# Swapping side chains on a minibinder for the Shimia Rut operon repressor

The target is the Rut operon repressor from Shimia, possibly just one domain of it.

Target sequence: MPNKKDDILAAAMVVFREEGLKGARMERIAQEAQVSKRTLYKYFDSKEALFEAISANVVEILSDMEIPQFDQTQAVAPQLTEALRIYINQTLREDFLNGSRVILAEFMRNPEAAKRFNDAYLGVDATISRFIAQAAEAGLLNIDDIEGATSLLLALYKSSLLMPRILNNVGARGSGDIERLIEESVQVFLNRYMSKGTQVMADR

Starting binder: MSLEEAEKRFKKQLKKLFKIAKKVVDEEAEENGDFSEEALMQALDAAYAFWKFFGGSDPELFEEVLKEFLEENS

Modelled complex:
């Protein structure tokens, strides 16, 4: 199945990484994607539209993740583990990482773009925070600040693996390291937020 | 791992992000021959926007690390 739009986006990520949004030219992007300039303009009117599409794709990868609804009849620890695993797997995608690097580079050169992006895409962690809120509503977690708790659950992964991958352009670590990281993250989170009356349900 | 240890890892990555922002400013200053405090603050604001999107939302931690970074790079 031809996927010209995705090929063009991947090429744009390469060119934006090399030349920045300001320096990038549509002709160079077409060459990188191995399409004609006419074909490129069928999909995207401008390099700014390409950057917006890259940014939107990063957000969609996180918003499209399918996390099962919290089941209050089951232990909380395994459900948090699976939710975090799904989140991490979405951020391992090459288009997510490459798009994030393009966004970072543009933010450093254009602070007004960073403000507009942040305002437009608030709540990218909403799927995780909704899951945590459901567990708290069931009485299994004792949380005053859902957003803060969501940040804590994601903090170890974001700081230990995601940010280094984005900032240093280094390869992904093995899956064993990721599973240990998930277990540690859930353990730290539950030590902080587990309701005392439910500890028997959260063993392991 | 303790909450305190997780916070230390957070601080470390945020400082690396600030260093990247400063590197962009230093490259621009090298071209122009002049350092611009406005350019540094703009780069740090952009780092904060990126931090909010990808790293976290703890403004007190952000402010603490920012103060430390500016003191180290004054």
């Amino acid at each position: 199945m031809p996927n010209k739009k995705d090929d063009i986006l991947a090429a744009a990520m390469v060119v934006f990484r090399e030349e920045g949004l300001k320096g990038a030219r549509m002709e160079r992007i077409a060459q990188e994607a191995q399409v004609s300039k006419r074909t490129l303009y069928k999909y995207f009117d401008s390099k700014e539209a390409l950057f917006e599409a890259i940014s939107a794709n990063v957000v969609e990868i996180l918003s499209d993740m399918e996390i099962p609804q919290f089941d209050q009849t089951q232990a909380v620890a395994p459900q948090l583990t699976e939710a975090l695993r799904i989140y991490i797997n979405q951020t391992l995608r090459e288009d997510f990482l490459n798009g994030s690097r393009v966004i970072l580079a543009e933010f450093m050169r254009n602070p007004e773009a960073a403000k507009r992006f942040n305002d437009a895409y608030l709540g990218v962690d909403a799927t995780i925070s909704r899951f945590i809120a459901q567990a708290a509503e069931a009485g299994l977690l004792n949380i005053d600040d859902i957003e803060g708790a969501t940040s804590l659950l994601l903090a170890l992964y974001k700081s230990s693996l995601l940010m280094p991958r984005i900032l240093n352009n280094v390869g992904a670590r093995g899956s064993g390291d990721i599973e240990r990281l998930i277990e540690e993250s859930v353990q730290v989170f539950l030590n902080r937020y587990m309701s005392k009356g439910t500890q028997v349900m959260a063993d392991r | 791992m303790s909450l305190e240890e997780a916070e230390k890892r957070f601080k470390k990555q945020l400082k690396k992000l600030f260093k990247i922002a400063k590197k962009v400013v230093d490259e621009e200053a090298e071209e122009n021959g002049d350092f611009s405090e406005e350019a540094l603050m703009q780069a740090l604001d952009a780092a904060y926007a990126f931090w909010k999107f990808f790293g976290g939302s703890d403004p007190e931690l952000f402010e603490e690390v920012l103060k430390e970074f500016l003191e180290e790079n004054s």

All structures and binding effects here are computed predictions, not measurements.

## 1. Q13W

The Q13W variant is predicted to associate with the target about as readily as the baseline, the best binder so far, and is dropped. In binder helix 1, Q13 lies against target S159, M163 and P164. Tryptophan hydrogen-bonds to that serine's backbone and also reaches target L167 and N168. Binder F50, however, loses target M163 and I166, which may cancel the gain.

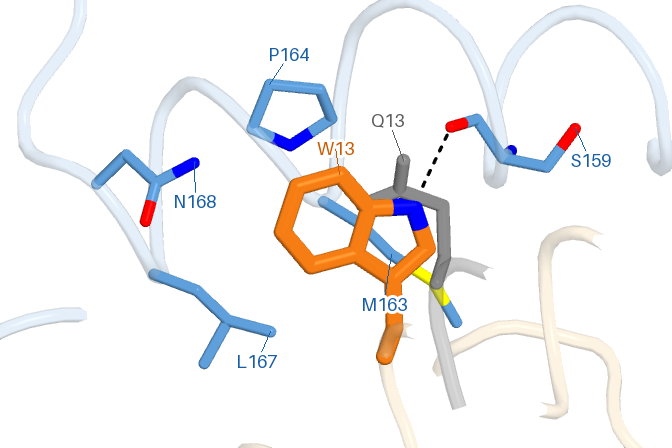
Q13W near target S159, M163, P164 and L167, with the old side chain gray, the new orange and target residues blue. In every panel, a dashed line is a polar contact in that particular model; a bond that most other predictions lack is treated as absent in the text.

## 2. A47K+F50L

Predicted binding verdict for A47K+F50L: worsened, so the baseline stays. In binder helix 2, A47 grazes target M108, while F50 sits among target L104, F107, M163 and I166. The variant has no reliably modelled position on the target. A smaller side chain and a nearby charge could each disturb this greasy patch.

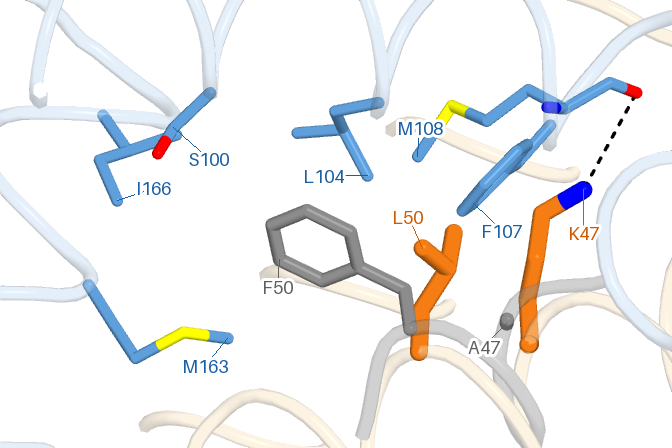
A47K+F50L beside target L104, F107, M108 and M163.

## 3. F10Q+A46G

For F10Q+A46G, predicted binding improves greatly, making this the baseline. On binder helix 1, Q10 keeps the phenylalanine's contact with target S159 but loses A155. On helix 2, A46 rests on target F107 and P111, whereas glycine only skims F107 and M108.

Elsewhere, binder A21 and V24 gain target M108 and R109, respectively, and the binder's M1 backbone hydrogen-bonds to target E184. Less bulk may let the helices settle better, though neither swap can be credited alone.

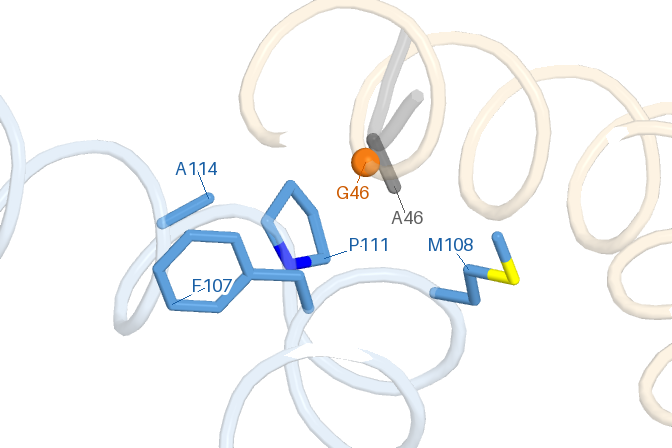
A46G near target F107, M108 and P111.

## 4. Q13N

The Q13N variant's affinity is estimated to be far higher than the baseline's, and the swap is kept. Asparagine retains target M163 and P164 and adds a hydrogen bond to the target's S159 backbone, while binder L17 regains target L167. Tryptophan made that bond in an earlier background without benefit, so the advantage may lie in making it with a compact side chain.

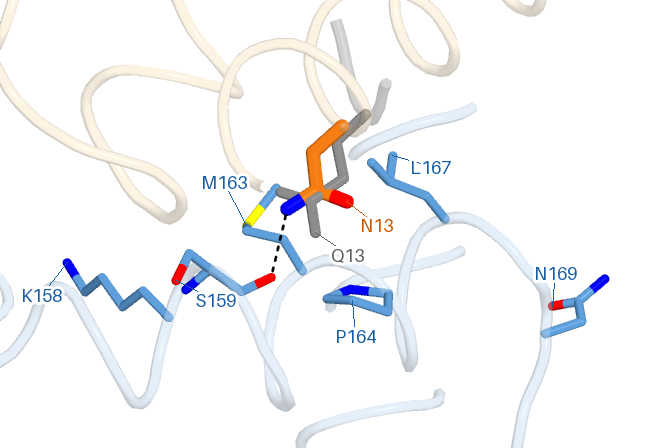
Q13N with target S159, M163 and P164.

## 5. S2F+Q10Y+E27Y+G55Y

S2F+Q10Y+E27Y+G55Y is flagged as looser than the baseline in the prediction and is discarded. Binder F2 gains packing on target L152, L156 and V188. Binder Y55, in the loop after helix 2, hydrogen-bonds to the target's K158 and S159 backbone, where glycine had little contact.

Against that, binder Y10 loosens from target S159, Y27 finds no steady partner, and M1 and L3 lose target L156 and V188, respectively. The new rings may displace as much as they add.

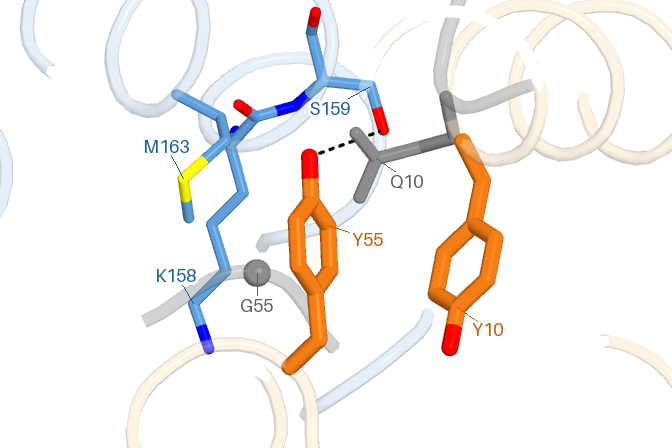
G55Y and Q10Y near target K158, S159 and M163.

## 6. A49P

With A49P applied, predicted binding is reduced, so alanine stays. Binder position 49 trades target F107 and A114 for N118, and binder F53 and F54 lose target F117 and I103, respectively. Proline cannot donate a helical backbone hydrogen bond, so it plausibly distorts helix 2.

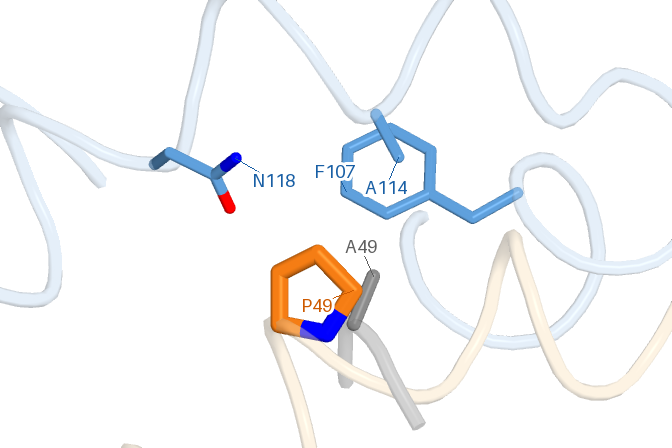
A49P with target F107, A114 and N118.

## 7. L17F+A43S+F53L+F54L

The L17F+A43S+F53L+F54L variant is predicted to associate far less readily than the baseline and is dropped. Binder F17 exchanges target M108 for L104 and M163, and binder S43 gains a hydrogen bond to the target's M108 backbone.

In helix 2, binder L53 keeps target F117 but loses V59, L62 and V124. Binder L54 keeps target F96 but leaves V58, S100, I103 and I166 for Y87, K158 and L162. Lost hydrophobic packing at 53 is a plausible cost, though it is not isolated.

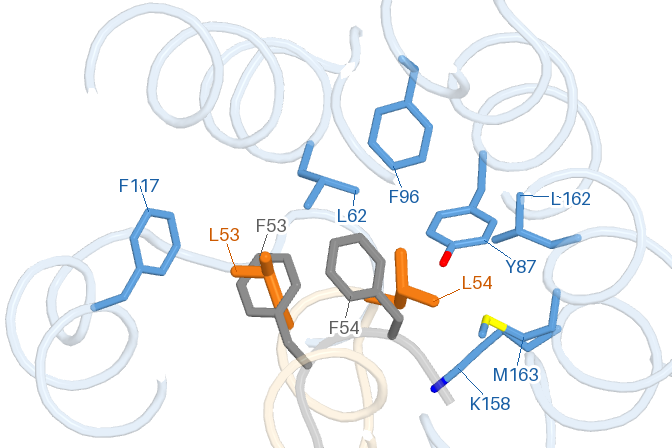
F53L and F54L near target L62, F96, F117 and K158.

## 8. F50I

Predicted binding verdict for F50I: greatly worsened, so phenylalanine remains. Binder F50 spans target L104, M163 and I166. Isoleucine keeps target L104 but turns to F107 and M108, and binder F54 loses target V58. Hydrophobicity alone seems insufficient: like leucine, isoleucine probably lacks the ring's reach.

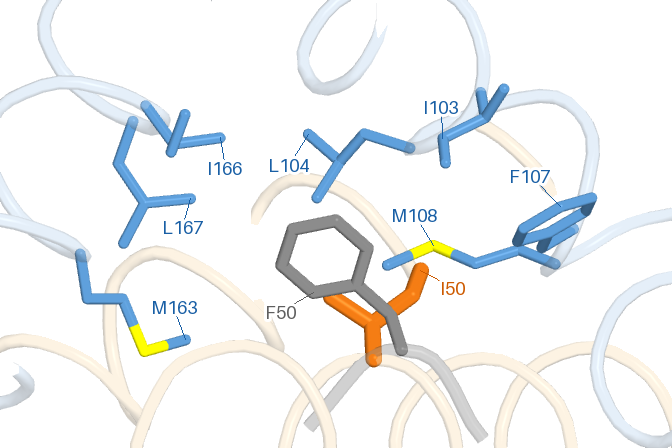
F50I among target L104, F107, M108, M163 and I166.

## 9. R9Q+N13D+V24N+E28M

For R9Q+N13D+V24N+E28M, predicted binding deteriorates sharply, and the baseline holds. All these swaps lie on binder helix 1. Q9 trades target S160 for P164, N24 loses valine's packing on target M108 and R109, and M28 gives up the salt bridge to target R109.

Binder D13 loses the hydrogen bond to the target's S159 backbone. Aspartate resembles asparagine in shape but cannot normally donate a hydrogen bond, which may explain part of the decline.

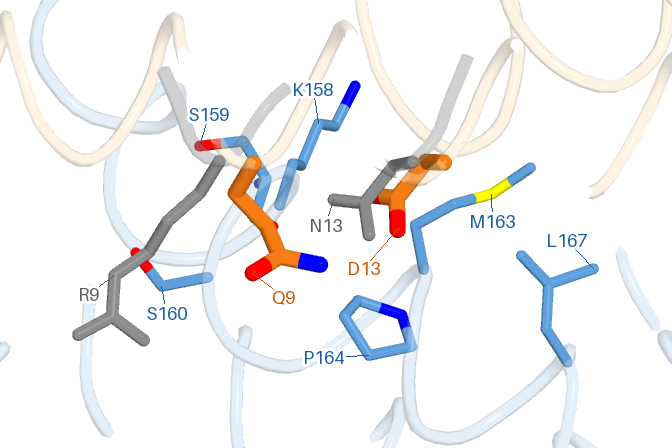
N13D and R9Q near target S159, S160, M163 and P164.

## 10. L3Q+R9T+A47Y+F54H

The L3Q+R9T+A47Y+F54H variant's affinity is estimated to be far lower than the baseline's, and it is set aside. In the baseline, binder L3 meets target L152 and V188, R9 meets target S159 and S160, A47 meets target M108, and F54 occupies the hollow around target F96. The variant's placement is too uncertain to assign contacts. Polar side chains at 3 and 54 may suit their largely nonpolar surroundings poorly.

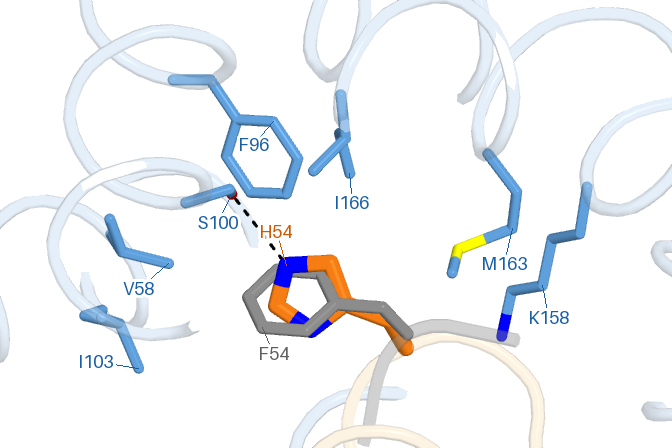
F54H near target V58, F96, I103 and I166.

## 11. Q10Y+E28F+A49L+F54Y

Q10Y+E28F+A49L+F54Y is flagged as indistinguishable from the baseline in predicted binding and is not adopted. Binder Y10 adds target A155 and K158, and binder L49 trades target F107 for K115 and N118. Binder Y54 stays against target F96 and I166 and hydrogen-bonds to target S100, while F28 forfeits the salt bridge to target R109. Positions 49 and 54 appear to have room for alternatives.

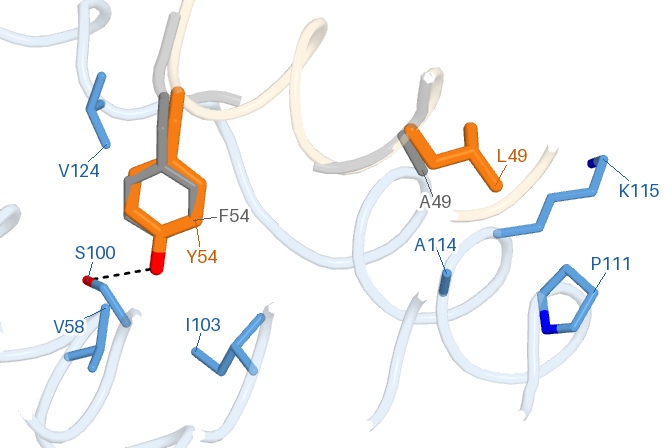
F54Y and A49L near target S100, A114, K115 and V124.

## 12. M1I+Q10L

With M1I+Q10L applied, predicted binding is reduced, and neither swap is kept. At the binder's N-terminus, I1 still touches target L156 but loses the backbone hydrogen bond to target E184. Binder L10 contacts target S159 as glutamine does. The lost bond may matter, or leucine may suit this polar spot less well.

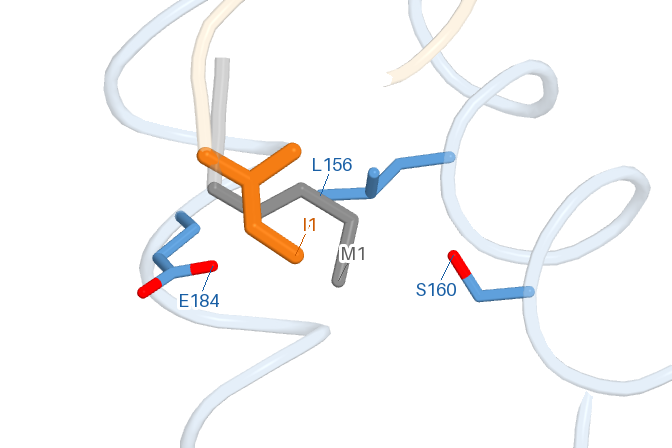
M1I with target L156, S160 and E184.

## 13. L17T+A43L+F53L+F54H

The L17T+A43L+F53L+F54H variant is predicted to associate far less readily than the baseline and is discarded. No dependable binding arrangement emerges. The swaps remove binder L17 from target M108 and L167, add bulk at 43 beside target M108, and replace both phenylalanines at the end of helix 2. F53L and F54H each appeared in an earlier steep decline, making them suspects, though neither is tested alone.

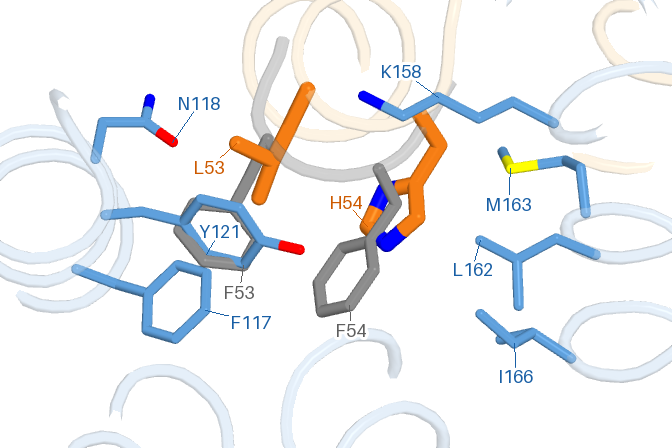
F53L and F54H near target F117, K158, M163 and I166.

## 14. R9A+A49Y+F54L+G56V

Predicted binding verdict for R9A+A49Y+F54L+G56V: improved, and it becomes the baseline. Binder Y49 keeps alanine's contacts with target F107 and A114 and extends to K115 and N118. In the loop, binder V56 packs on target A155 and K158, where glycine had no steady contact.

Binder L54 retains only target F96 from its old packing but gains a backbone hydrogen bond to target K158. Binder A9 loses target S160, while binder E5 gains a salt bridge to target R173. The added surface at 49 and 56 may outweigh the trimming. Leucine at 54 is evidently tolerable here, with F53 intact.

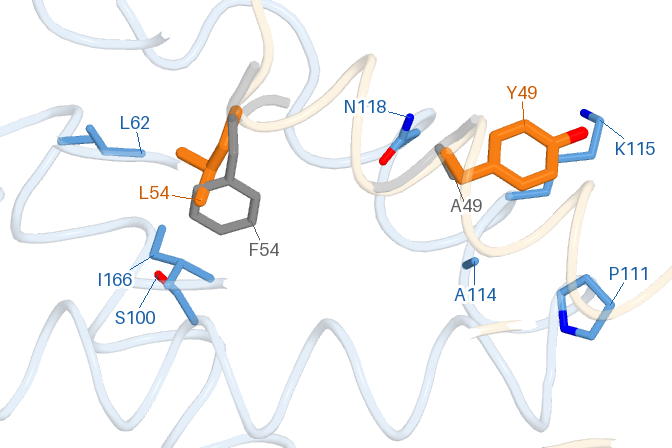
F54L and A49Y near target S100, A114, K115 and N118.

## 15. E28I

For E28I, predicted binding persists essentially unchanged, so the baseline stands. Isoleucine loses the salt bridge to target R109, but neighboring binder E27 takes it over, which probably compensates.

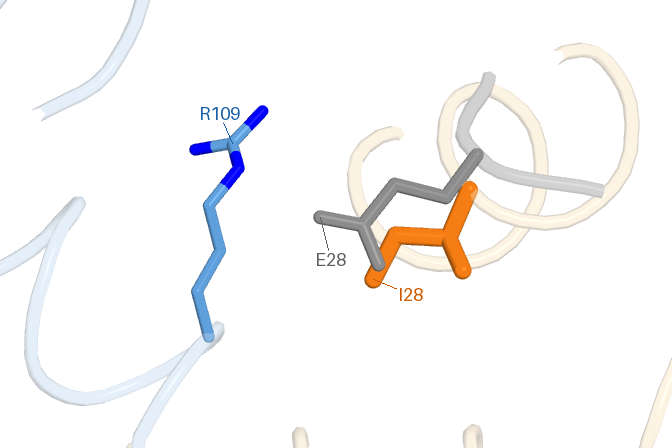
E28I near target R109.

## 16. K16V+E28I

The K16V+E28I variant's affinity is estimated to be close to the baseline's, and it is not adopted. On helix 1, binder V16 keeps lysine's contact with target L167 but loses N169. Binder V24 and I28 lose their hold on target R109, which now pairs with binder E31. This edge of the interface seems forgiving.

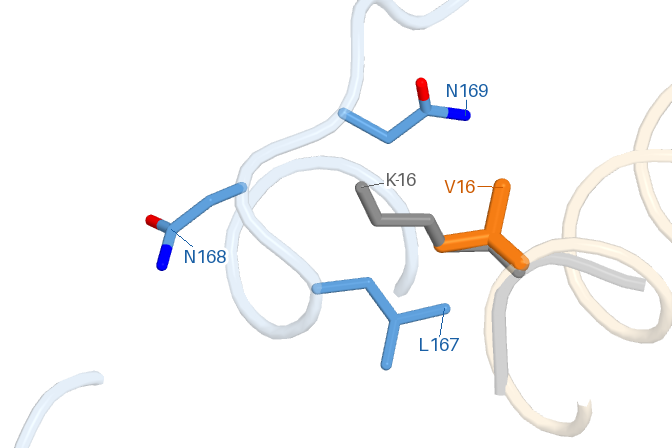
K16V near target L167, N168 and N169.

## What the predictions favor

The best binder is design 14, predicted to bind far better than the start. It carries R9A, F10Q, Q13N, A46G, A49Y, F54L and G56V.

Final binder: MSLEEAEKAQKKNLKKLFKIAKKVVDEEAEENGDFSEEALMQALDGAYYFWKFLGVSDPELFEEVLKEFLEENS

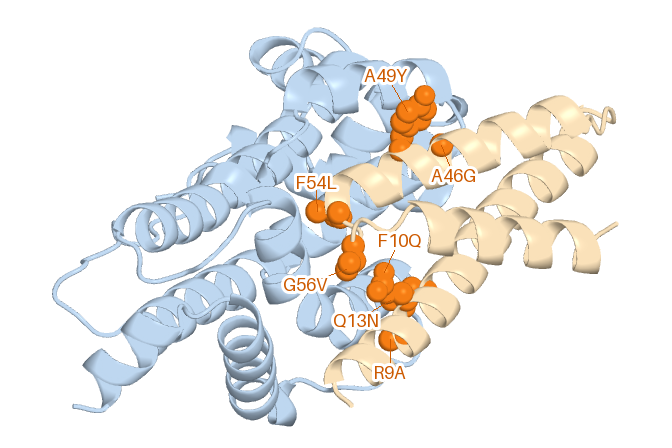
The final complex, with the target pale blue, the binder pale orange and side chains that differ from the start as orange spheres.

The predictions favor a hydrophobic core on binder helix 2, with F50 spanning target L104, M163 and I166, and F53 against target V59, L62, F117 and V124. Position 54 is more flexible: phenylalanine, tyrosine and leucine all appear in designs that hold up.

On helix 1, they favor a compact hydrogen-bond donor, N13, facing the target's S159 backbone, with nonpolar L17 and I20 over target M108. An acid near target R109 recurs, but its exact position seems unimportant. Q10 with G46, and Y49 with V56, A9 and L54, are supported only as groups.

The predictions disfavor smaller aliphatic side chains at binder position 50 and proline at 49. With less certainty, they also disfavor leucine at 53, histidine at 54 and aspartate at 13.